The starting design was a nanobody (VHH) modeled against a bacterial ester cyclase.

Target sequence: MESENEHDFDTTLATFSHPRYELIATGQVHDGEAAVREYFRASRSSFPDQRNELISLRHADDAVIVELWLLGTHLGRLGALEPTGRAFRTRMMAFFIFDDDGIVCERVYFNPGDILRQISV

Starting nanobody: EVQLVESGGGVVQPGRSLRLSCAASGFPIELQNMHWVRQAPGKGLEWIGNIFLVGITNYNPSLKSLVTISRDDSTNTLYLQMNSLRAEDTAIYYCARPNGFTGAAPGLIDFLDYWGKGTLVTVSS

Predicted starting complex, target first:
């Protein structure tokens, strides 16, 4: 089982970056490796086939701005909601903010209510 | 079908340089977050860096002065240039990508969904 050897893996990741993920529509901020890792783990658990389709891209001095479709299927528990097997497709905008050392923040705008409406009966 | 095939590994003397290639198919490489990761014998995975949309790169700070990641969009190929190679750079080198733009933050290799088979680099005198 590889889980016990992951401590070297996790330690290595912690020394490389201070990632930050901001969900503007909900006001959530996930700051630092542990918080960002947990957010993505939970999200992939609920929507394991989660993926993007690019609509457009803009480049600013310190950011890449993308419009995209966020897609997934409700195949895992989402809070109190048991998986419904229903798909969603919602618009999202993401800012990838960077400095001389690379990307320092991913800031996203999407409507969580639109996802909930699509995956509910 | 997404496929990633690394090449360019082999035995190299310390102090020399080496360029690795990753041939990608099934997707346009310029629209993805492409990563290099290595695994030395008996060690865990070590993230080297990535190249993301419009050519933005992030590097593992401990390797930043020794490596350069680039890509050639016309051949759909990712590159890793390594300089001043040392014995501790002996490893299997992998290219990898996530399923979407999620995980653009450096170092989060837990969420890399597609991996090549790797290419072995041995640095020995």
């Amino acid at each position: 089982m590889e889980s016990e050897n992951e401590h070297d893996f996790d330690t290595t990741l912690a020394t490389f970056s201070h990632p930050r993920y901001e969900l503007i529509a909900t006001g959530q901020v996930h700051d630092g490796e542990a918080a960002v890792r947990e957010y993505f783990r939970a999200s992939r658990s609920s929507f394991p086939d989660q993926r993007n389709e690019l609509i457009s891209l803009r480049h600013a001095d310190d950011a890449v701005i993308v419009e995209l479709w966020l897609l997934g299927t409700h195949l895992g528990r989402l809070g109190a909601l048991e998986p419904t097997g229903r798909a969603f497709r919602t618009r999202m905008m993401a800012f990838f903010i960077f400095d001389d050392d690379g990307i320092v923040c991913e800031r996203v705008y999407f409507n969580p209510g639109d996802i909930l409406r699509q995956i509910s009966v | 079908e997404v496929q990633l095939v690394e090449s360019g590994g082999g035995v190299v003397q310390p102090g020399r340089s080496l360029r690795l290639s990753c041939a990608a198919s099934g997707f346009p490489i310029e629209l993805q977050n492409m990563h290099w990761v290595r695994q030395a014998p008996g060690k865990g995975l070590e993230w080297i860096g990535n190249i993301f949309l419009v050519g933005i790169t992030n590097y593992n700070p401990s390797l930043k002065s020794l490596v350069t990641i680039s890509r050639d969009d016309s051949t759909n190929t990712l590159y890793l240039q390594m300089n001043s190679l040392r014995a501790e750079d002996t490893a299997i080198y992998y290219c990898a990508r996530p399923n979407g733009f999620t995980g653009a933050a450096p170092g989060l290799i837990d969420f890399l969904d597609y991996w090549g088979k790797g290419t072995l680099v041995t640095v020995s005198s």

Residues are numbered sequentially along each chain, not by an antibody scheme. All structures and binding effects described here were computed, and none was tested experimentally.

The binder's CDR2 laid Phe52, Leu53, Val54 and Ile56 over a largely hydrophobic patch of target strands, including Leu57, Val64, Phe96 and Ile103. CDR3 reached from target Asn52 to a helical face, where binder Phe111 lay against Phe40 and nearby arginines. Binder Asp110 and Asp113 formed salt bridges to target Arg37 and Arg44, respectively. CDR1 touched target Leu54, while the framework rested on target Phe16.

## Candidate 1: binder positions 54, 101 and 107

Glycine in place of Val54, leucine in place of Phe101 and tyrosine in place of Gly107 together scored far below the starting design, which remained the baseline. Val54 had contacted target Leu57 and His59, and Phe101 target Asn52 and Leu68. Shrinking both may have cost packing, but the complex could not be modeled reliably.

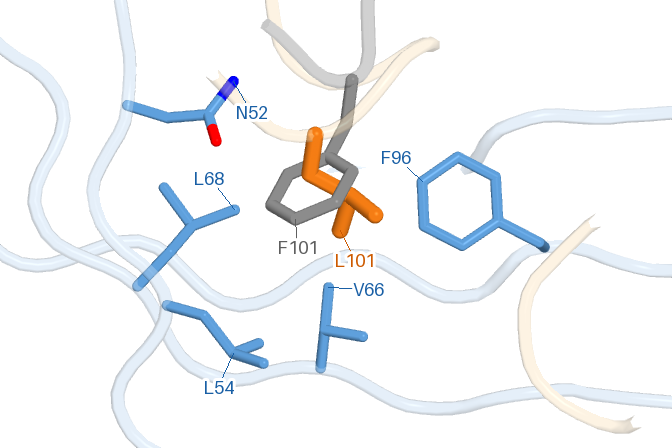
Leucine in place of binder Phe101, with the old side chain gray, the new one orange, and target residues including Asn52 and Leu68 blue. Here and below, any dashes link polar atoms that lie close in one sampled model; the description keeps to bonds found in a majority of the models.

## Candidate 2: binder position 107

Alone, tyrosine in place of Gly107 left predicted affinity essentially unchanged and was not kept. Glycine had only grazed target Leu13 and Phe16, whereas the ring lay against both and reached Glu33. That added contact brought no evident benefit.

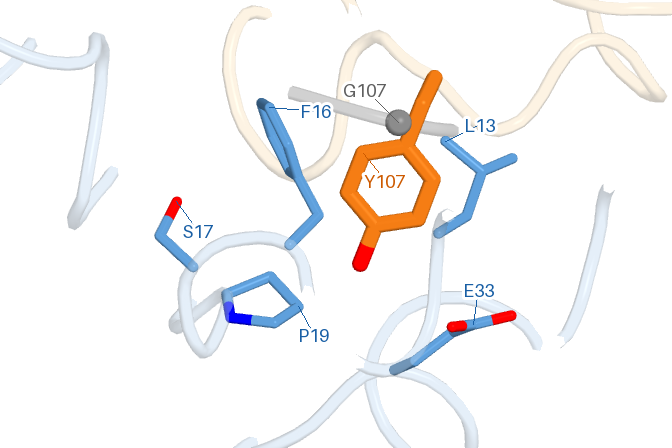
Tyrosine in place of binder Gly107, with target Leu13, Phe16 and Glu33.

## Candidate 3: binder position 108

Aspartate in place of Leu108 was predicted to impair binding. It traded packing against target Glu33 for a salt bridge to Arg37, but the binder shifted and lost contacts, including the salt bridge from its Lys64 to target Asp101. A negative charge may have been poorly suited so near Glu33.

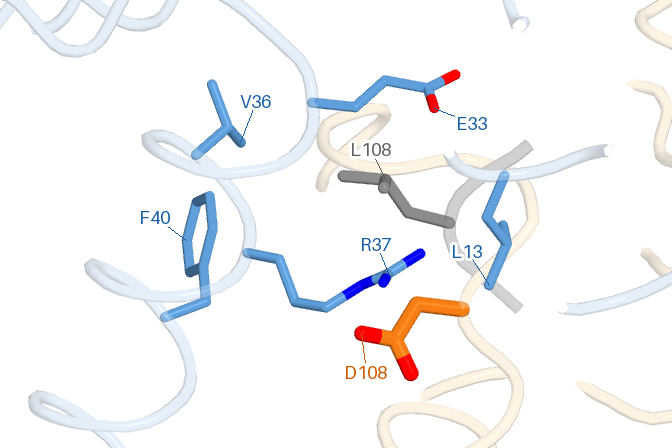
Aspartate in place of binder Leu108, with target Glu33 and Arg37.

## Candidate 4: binder position 107

With methionine in place of Gly107, predicted affinity decreased. Methionine settled against target Leu13, but binder Asn58, Lys64 and Thr102 lost contacts with target Gly102, Asp101 and Phe40, respectively. Those losses plausibly outweighed the local gain.

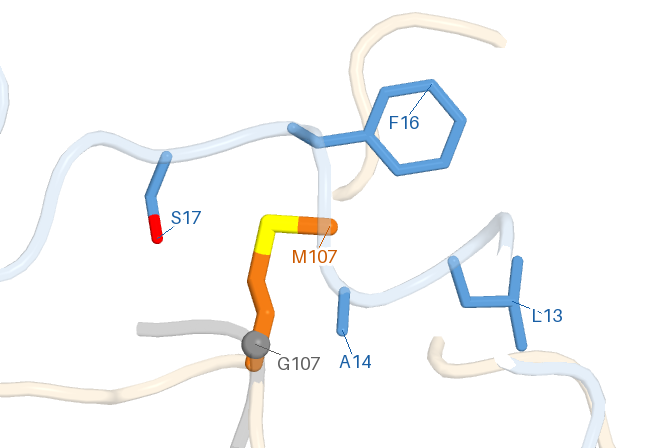
Methionine in place of binder Gly107, with target Leu13 and Phe16.

## Candidate 5: binder position 111

Tryptophan in place of Phe111 was inferior by the score. Phenylalanine had fitted among target Arg37, Phe40, Arg41 and Arg44, where the long arginine side chains offered a surface for its ring. The larger indole may not have fitted, though no dependable model showed this.

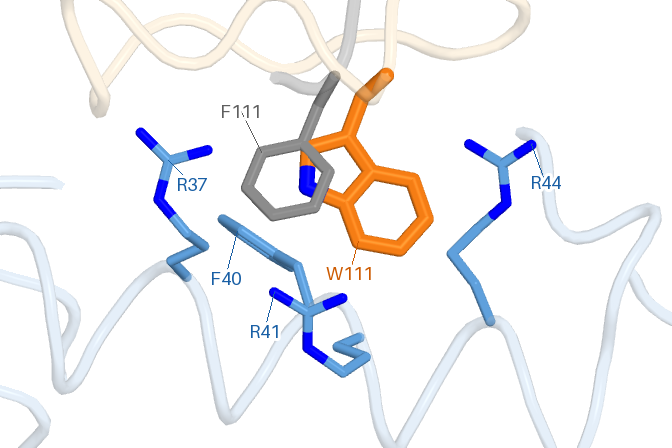
Tryptophan in place of binder Phe111, with target Arg37, Phe40, Arg41 and Arg44.

## Candidate 6: binder positions 99 and 110

Aspartate in place of Asn99 with arginine in place of Asp110 was predicted to bind far worse. Asn99 had made only glancing contacts, while Asp110 had paired with target Arg37. Reversing that charge could have caused repulsion, but the binder's placement was uncertain and neither change was tried alone.

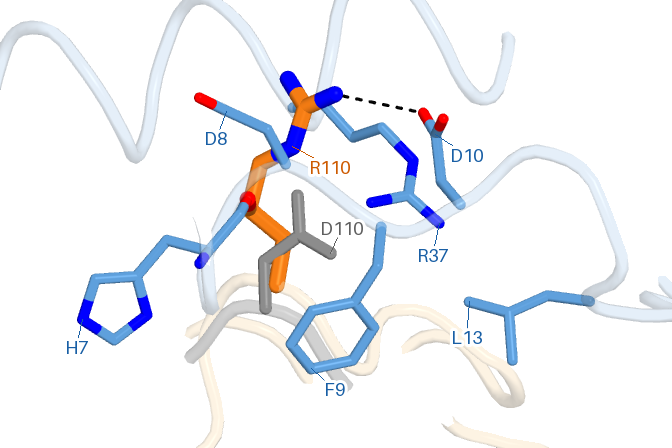
Arginine in place of binder Asp110, with target Asp8, Asp10 and Arg37.

## Candidate 7: binder position 109

Tryptophan in place of Ile109 scored below the baseline. Isoleucine had skimmed target Leu13, and tryptophan found new contact with Phe9 and Thr12. However, the backbone of binder Phe111 lost its hydrogen bond to target Arg44, suggesting that the bulk disturbed the loop.

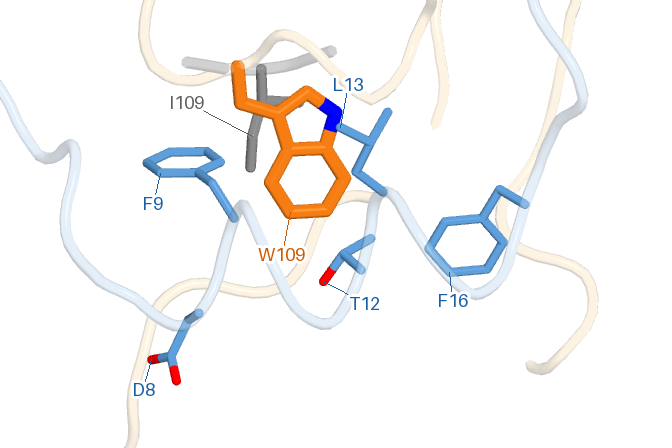
Tryptophan in place of binder Ile109, with target Phe9, Thr12 and Leu13.

## Candidate 8: binder positions 52 and 113

With tryptophan in place of Phe52 and proline in place of Asp113, predicted affinity decreased sharply. Phe52 had rested on target Phe96 and Ile103, and Asp113 had paired with target Arg44. Crowding, the lost charge or proline's backbone restriction could each have contributed; the model was too uncertain to distinguish them.

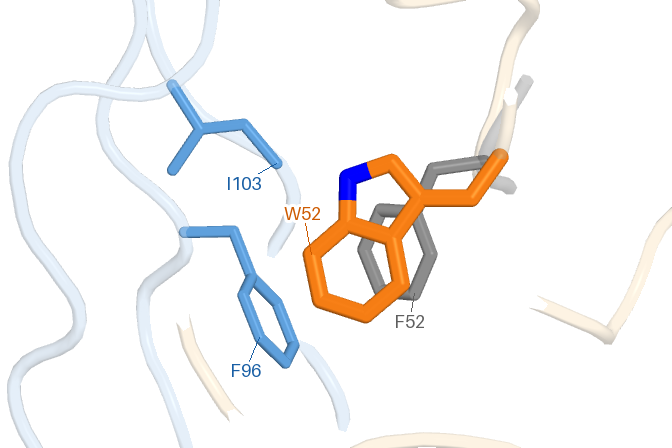
Tryptophan in place of binder Phe52, with target Phe96 and Ile103.

## Candidate 9: binder positions 53 and 110

Phenylalanine in place of Leu53 plus leucine in place of Asp110 was predicted to bind worse. The pair enlarged a side chain that had touched target Val64 and removed the acidic partner of target Arg37. No trustworthy structure emerged to show which mattered.

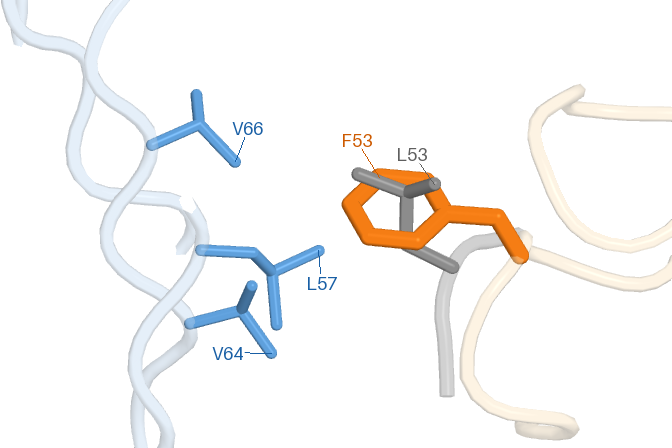
Phenylalanine in place of binder Leu53, with target Leu57, Val64 and Val66.

## Candidate 10: binder positions 100, 101 and 103

Isoleucine in place of Gly100, leucine in place of Phe101 and alanine in place of Gly103 were together predicted to improve binding, and this became the baseline. Both glycines had hardly touched the target. Ile100 now lay against target Gln50 and Arg51, while Ala103 met target Phe96 and Ile103 and hydrogen-bonded through its backbone to Glu106. Leu101 gave up the ring's packing but kept the backbone hydrogen bond to target Asn52.

The binder shifted, gaining a backbone-to-backbone hydrogen bond from its Asn99 to target Asn52 and losing its Lys64 salt bridge. Replacing glycines may have filled space and steadied the loop, though no single change could be credited.

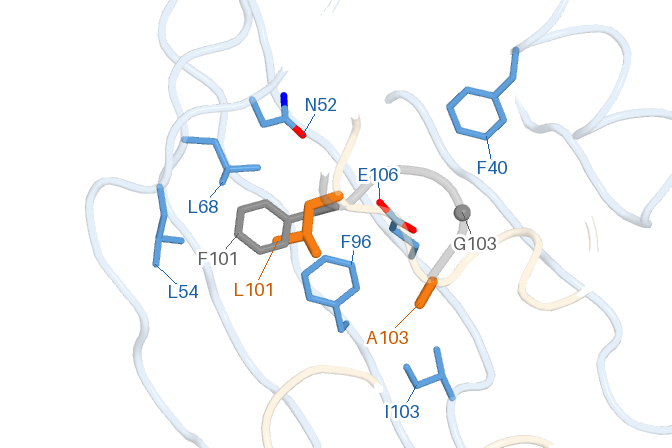
Leucine in place of binder Phe101 and alanine in place of Gly103, with target Asn52, Phe96, Ile103 and Glu106.

## Candidate 11: binder positions 100, 101 and 111

Threonine in place of Ile100, phenylalanine in place of Leu101 and histidine in place of Phe111 scored below the new baseline. Thr100 added contact with target Asn52, and Phe101 covered target Asn52, Leu54 and Leu68. His111, however, merely brushed target Arg44, where phenylalanine had engaged Phe40, Arg41 and Arg44. That loss was a plausible cause, though it was not isolated.

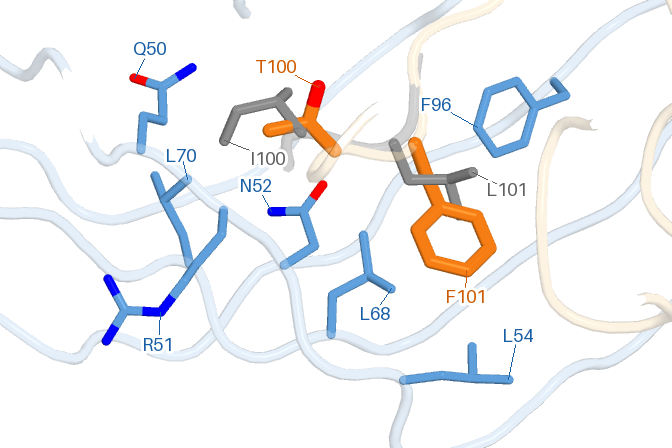
Phenylalanine in place of binder Leu101 and threonine in place of Ile100, with target Gln50, Arg51, Asn52 and Leu68.

## Candidate 12: binder positions 105 and 110

Leucine in place of Ala105 with glutamate in place of Asp110 was superior by the score, and both were carried forward. Alanine had scarcely reached target Pro19 and Val36; leucine sat against Val36 and Phe40 as the binder shifted. Glu110 preserved the salt bridge to target Arg37. Fuller hydrophobic contact, the longer acid or both may have helped.

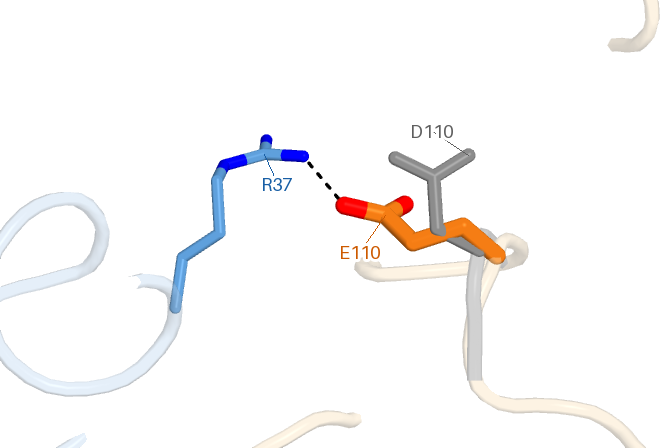
Glutamate in place of binder Asp110, with target Arg37.

## Candidate 13: binder position 54

Glycine in place of Val54 was predicted to impair binding severely. Valine had packed against target His59 and Val64, whereas glycine made only faint contact with Leu57 and His59, and the binder moved. The branched side chain appeared to anchor CDR2, so its loss may also have hurt candidate 1.

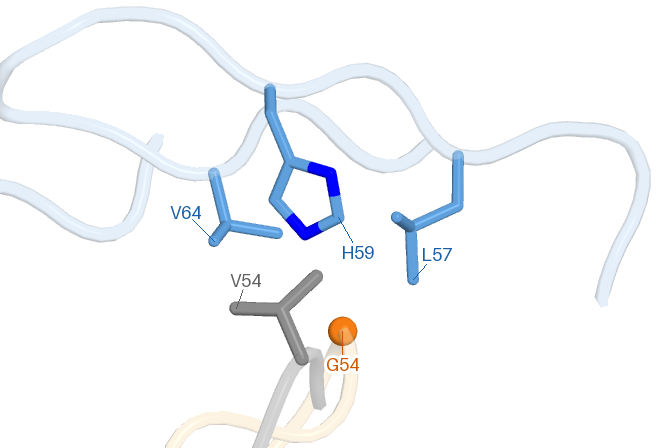
Glycine in place of binder Val54, with target Leu57, His59 and Val64.

## Candidate 14: binder position 108

With asparagine in place of Leu108, predicted affinity increased, making this the baseline. Leucine had by then been leaning on target Arg37; asparagine instead hydrogen-bonded to Glu33. Binder Leu105 gained contact with target Arg37, while binder Glu110 and Leu53 lost their links to target Arg37 and Val64, respectively. A neutral amide can donate a hydrogen bond to glutamate, which may explain why it fared better than aspartate had on an earlier baseline.

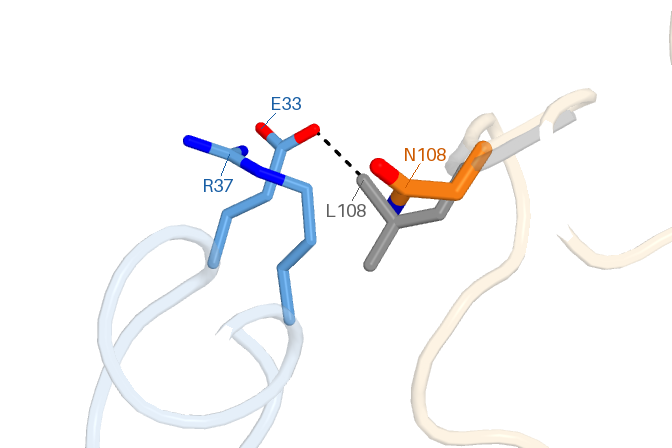
Asparagine in place of binder Leu108, with target Glu33 and Arg37.

## Candidate 15: binder positions 52 and 99

Tyrosine in place of Phe52 and aspartate in place of Asn99 scored far below the baseline. Tyr52 kept contact with target Ile103 but lost Phe96, and binder Leu53 left target Leu57. Asp99 retained the contacts with target Arg51 and Asn52. A hydroxyl in the hydrophobic patch may have been costly, but a penalty from the new charge could not be excluded.

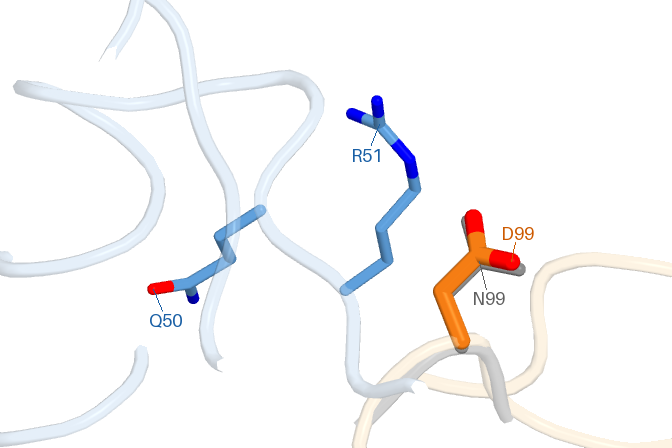
Aspartate in place of binder Asn99, with target Gln50 and Arg51.

## Candidate 16: binder positions 104 and 113

Leucine in place of Ala104 with tryptophan in place of Asp113 was predicted to bind much worse. Leu104 touched more of the target, including Pro19, Val36 and Phe40, but lost the backbone hydrogen bond to Glu106. Trp113 exchanged the salt bridge to target Arg44 for contact with Pro48. The binder shifted, and its Phe52 and Ile56 came away from target Ile103. The extra packing apparently could not repay these losses.

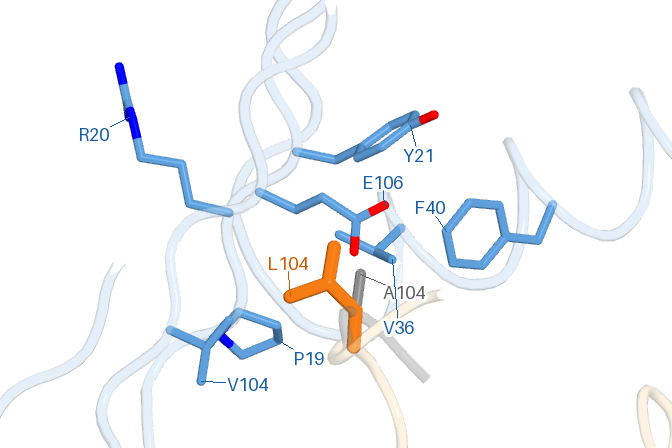
Leucine in place of binder Ala104, with target Tyr21, Val36, Phe40 and Glu106.

## The resulting design

Candidate 14 was the best overall, scoring far above the start with a confidently modeled interface. It carried Ile100, Leu101, Ala103, Leu105, Asn108 and Glu110, the last now paired with target Arg41.

Final nanobody: EVQLVESGGGVVQPGRSLRLSCAASGFPIELQNMHWVRQAPGKGLEWIGNIFLVGITNYNPSLKSLVTISRDDSTNTLYLQMNSLRAEDTAIYYCARPNILTAALPGNIEFLDYWGKGTLVTVSS

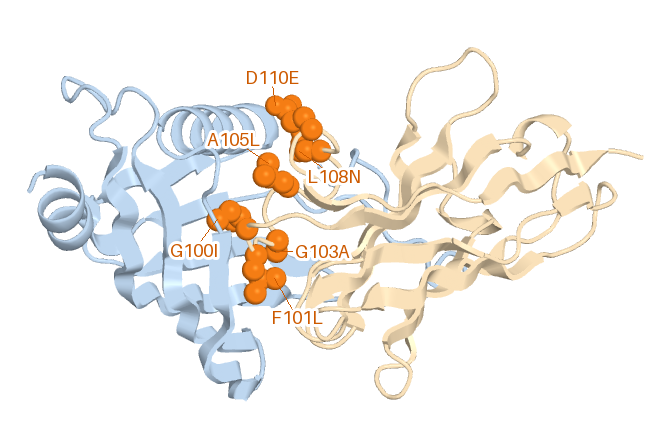
The whole final complex, with the target pale blue, the binder pale orange and side chains that differ from the start as orange spheres.

On the target's hydrophobic strands, the predictions favored keeping binder Phe52, Leu53 and Val54, with the most direct evidence for valine. In CDR3 they favored aliphatic residues at 100 and 101, with backbone hydrogen bonds from 99 and 101 to target Asn52, and small alanines at 103 and 104, whose backbones reached target Glu106.

Along the helical face, they favored leucine at binder position 105, a neutral hydrogen-bond donor at 108, phenylalanine at 111, and acids at 110 and 113 facing the target's arginines. The preferences at 52, 53, 99 to 105, 110 and 113 rested on combined changes and were less certain. The predictions argued against stripping the side chain from binder position 54, placing an acid at 108, or adding bulk at 109 and 111, and they offered no reward for a larger residue at 107.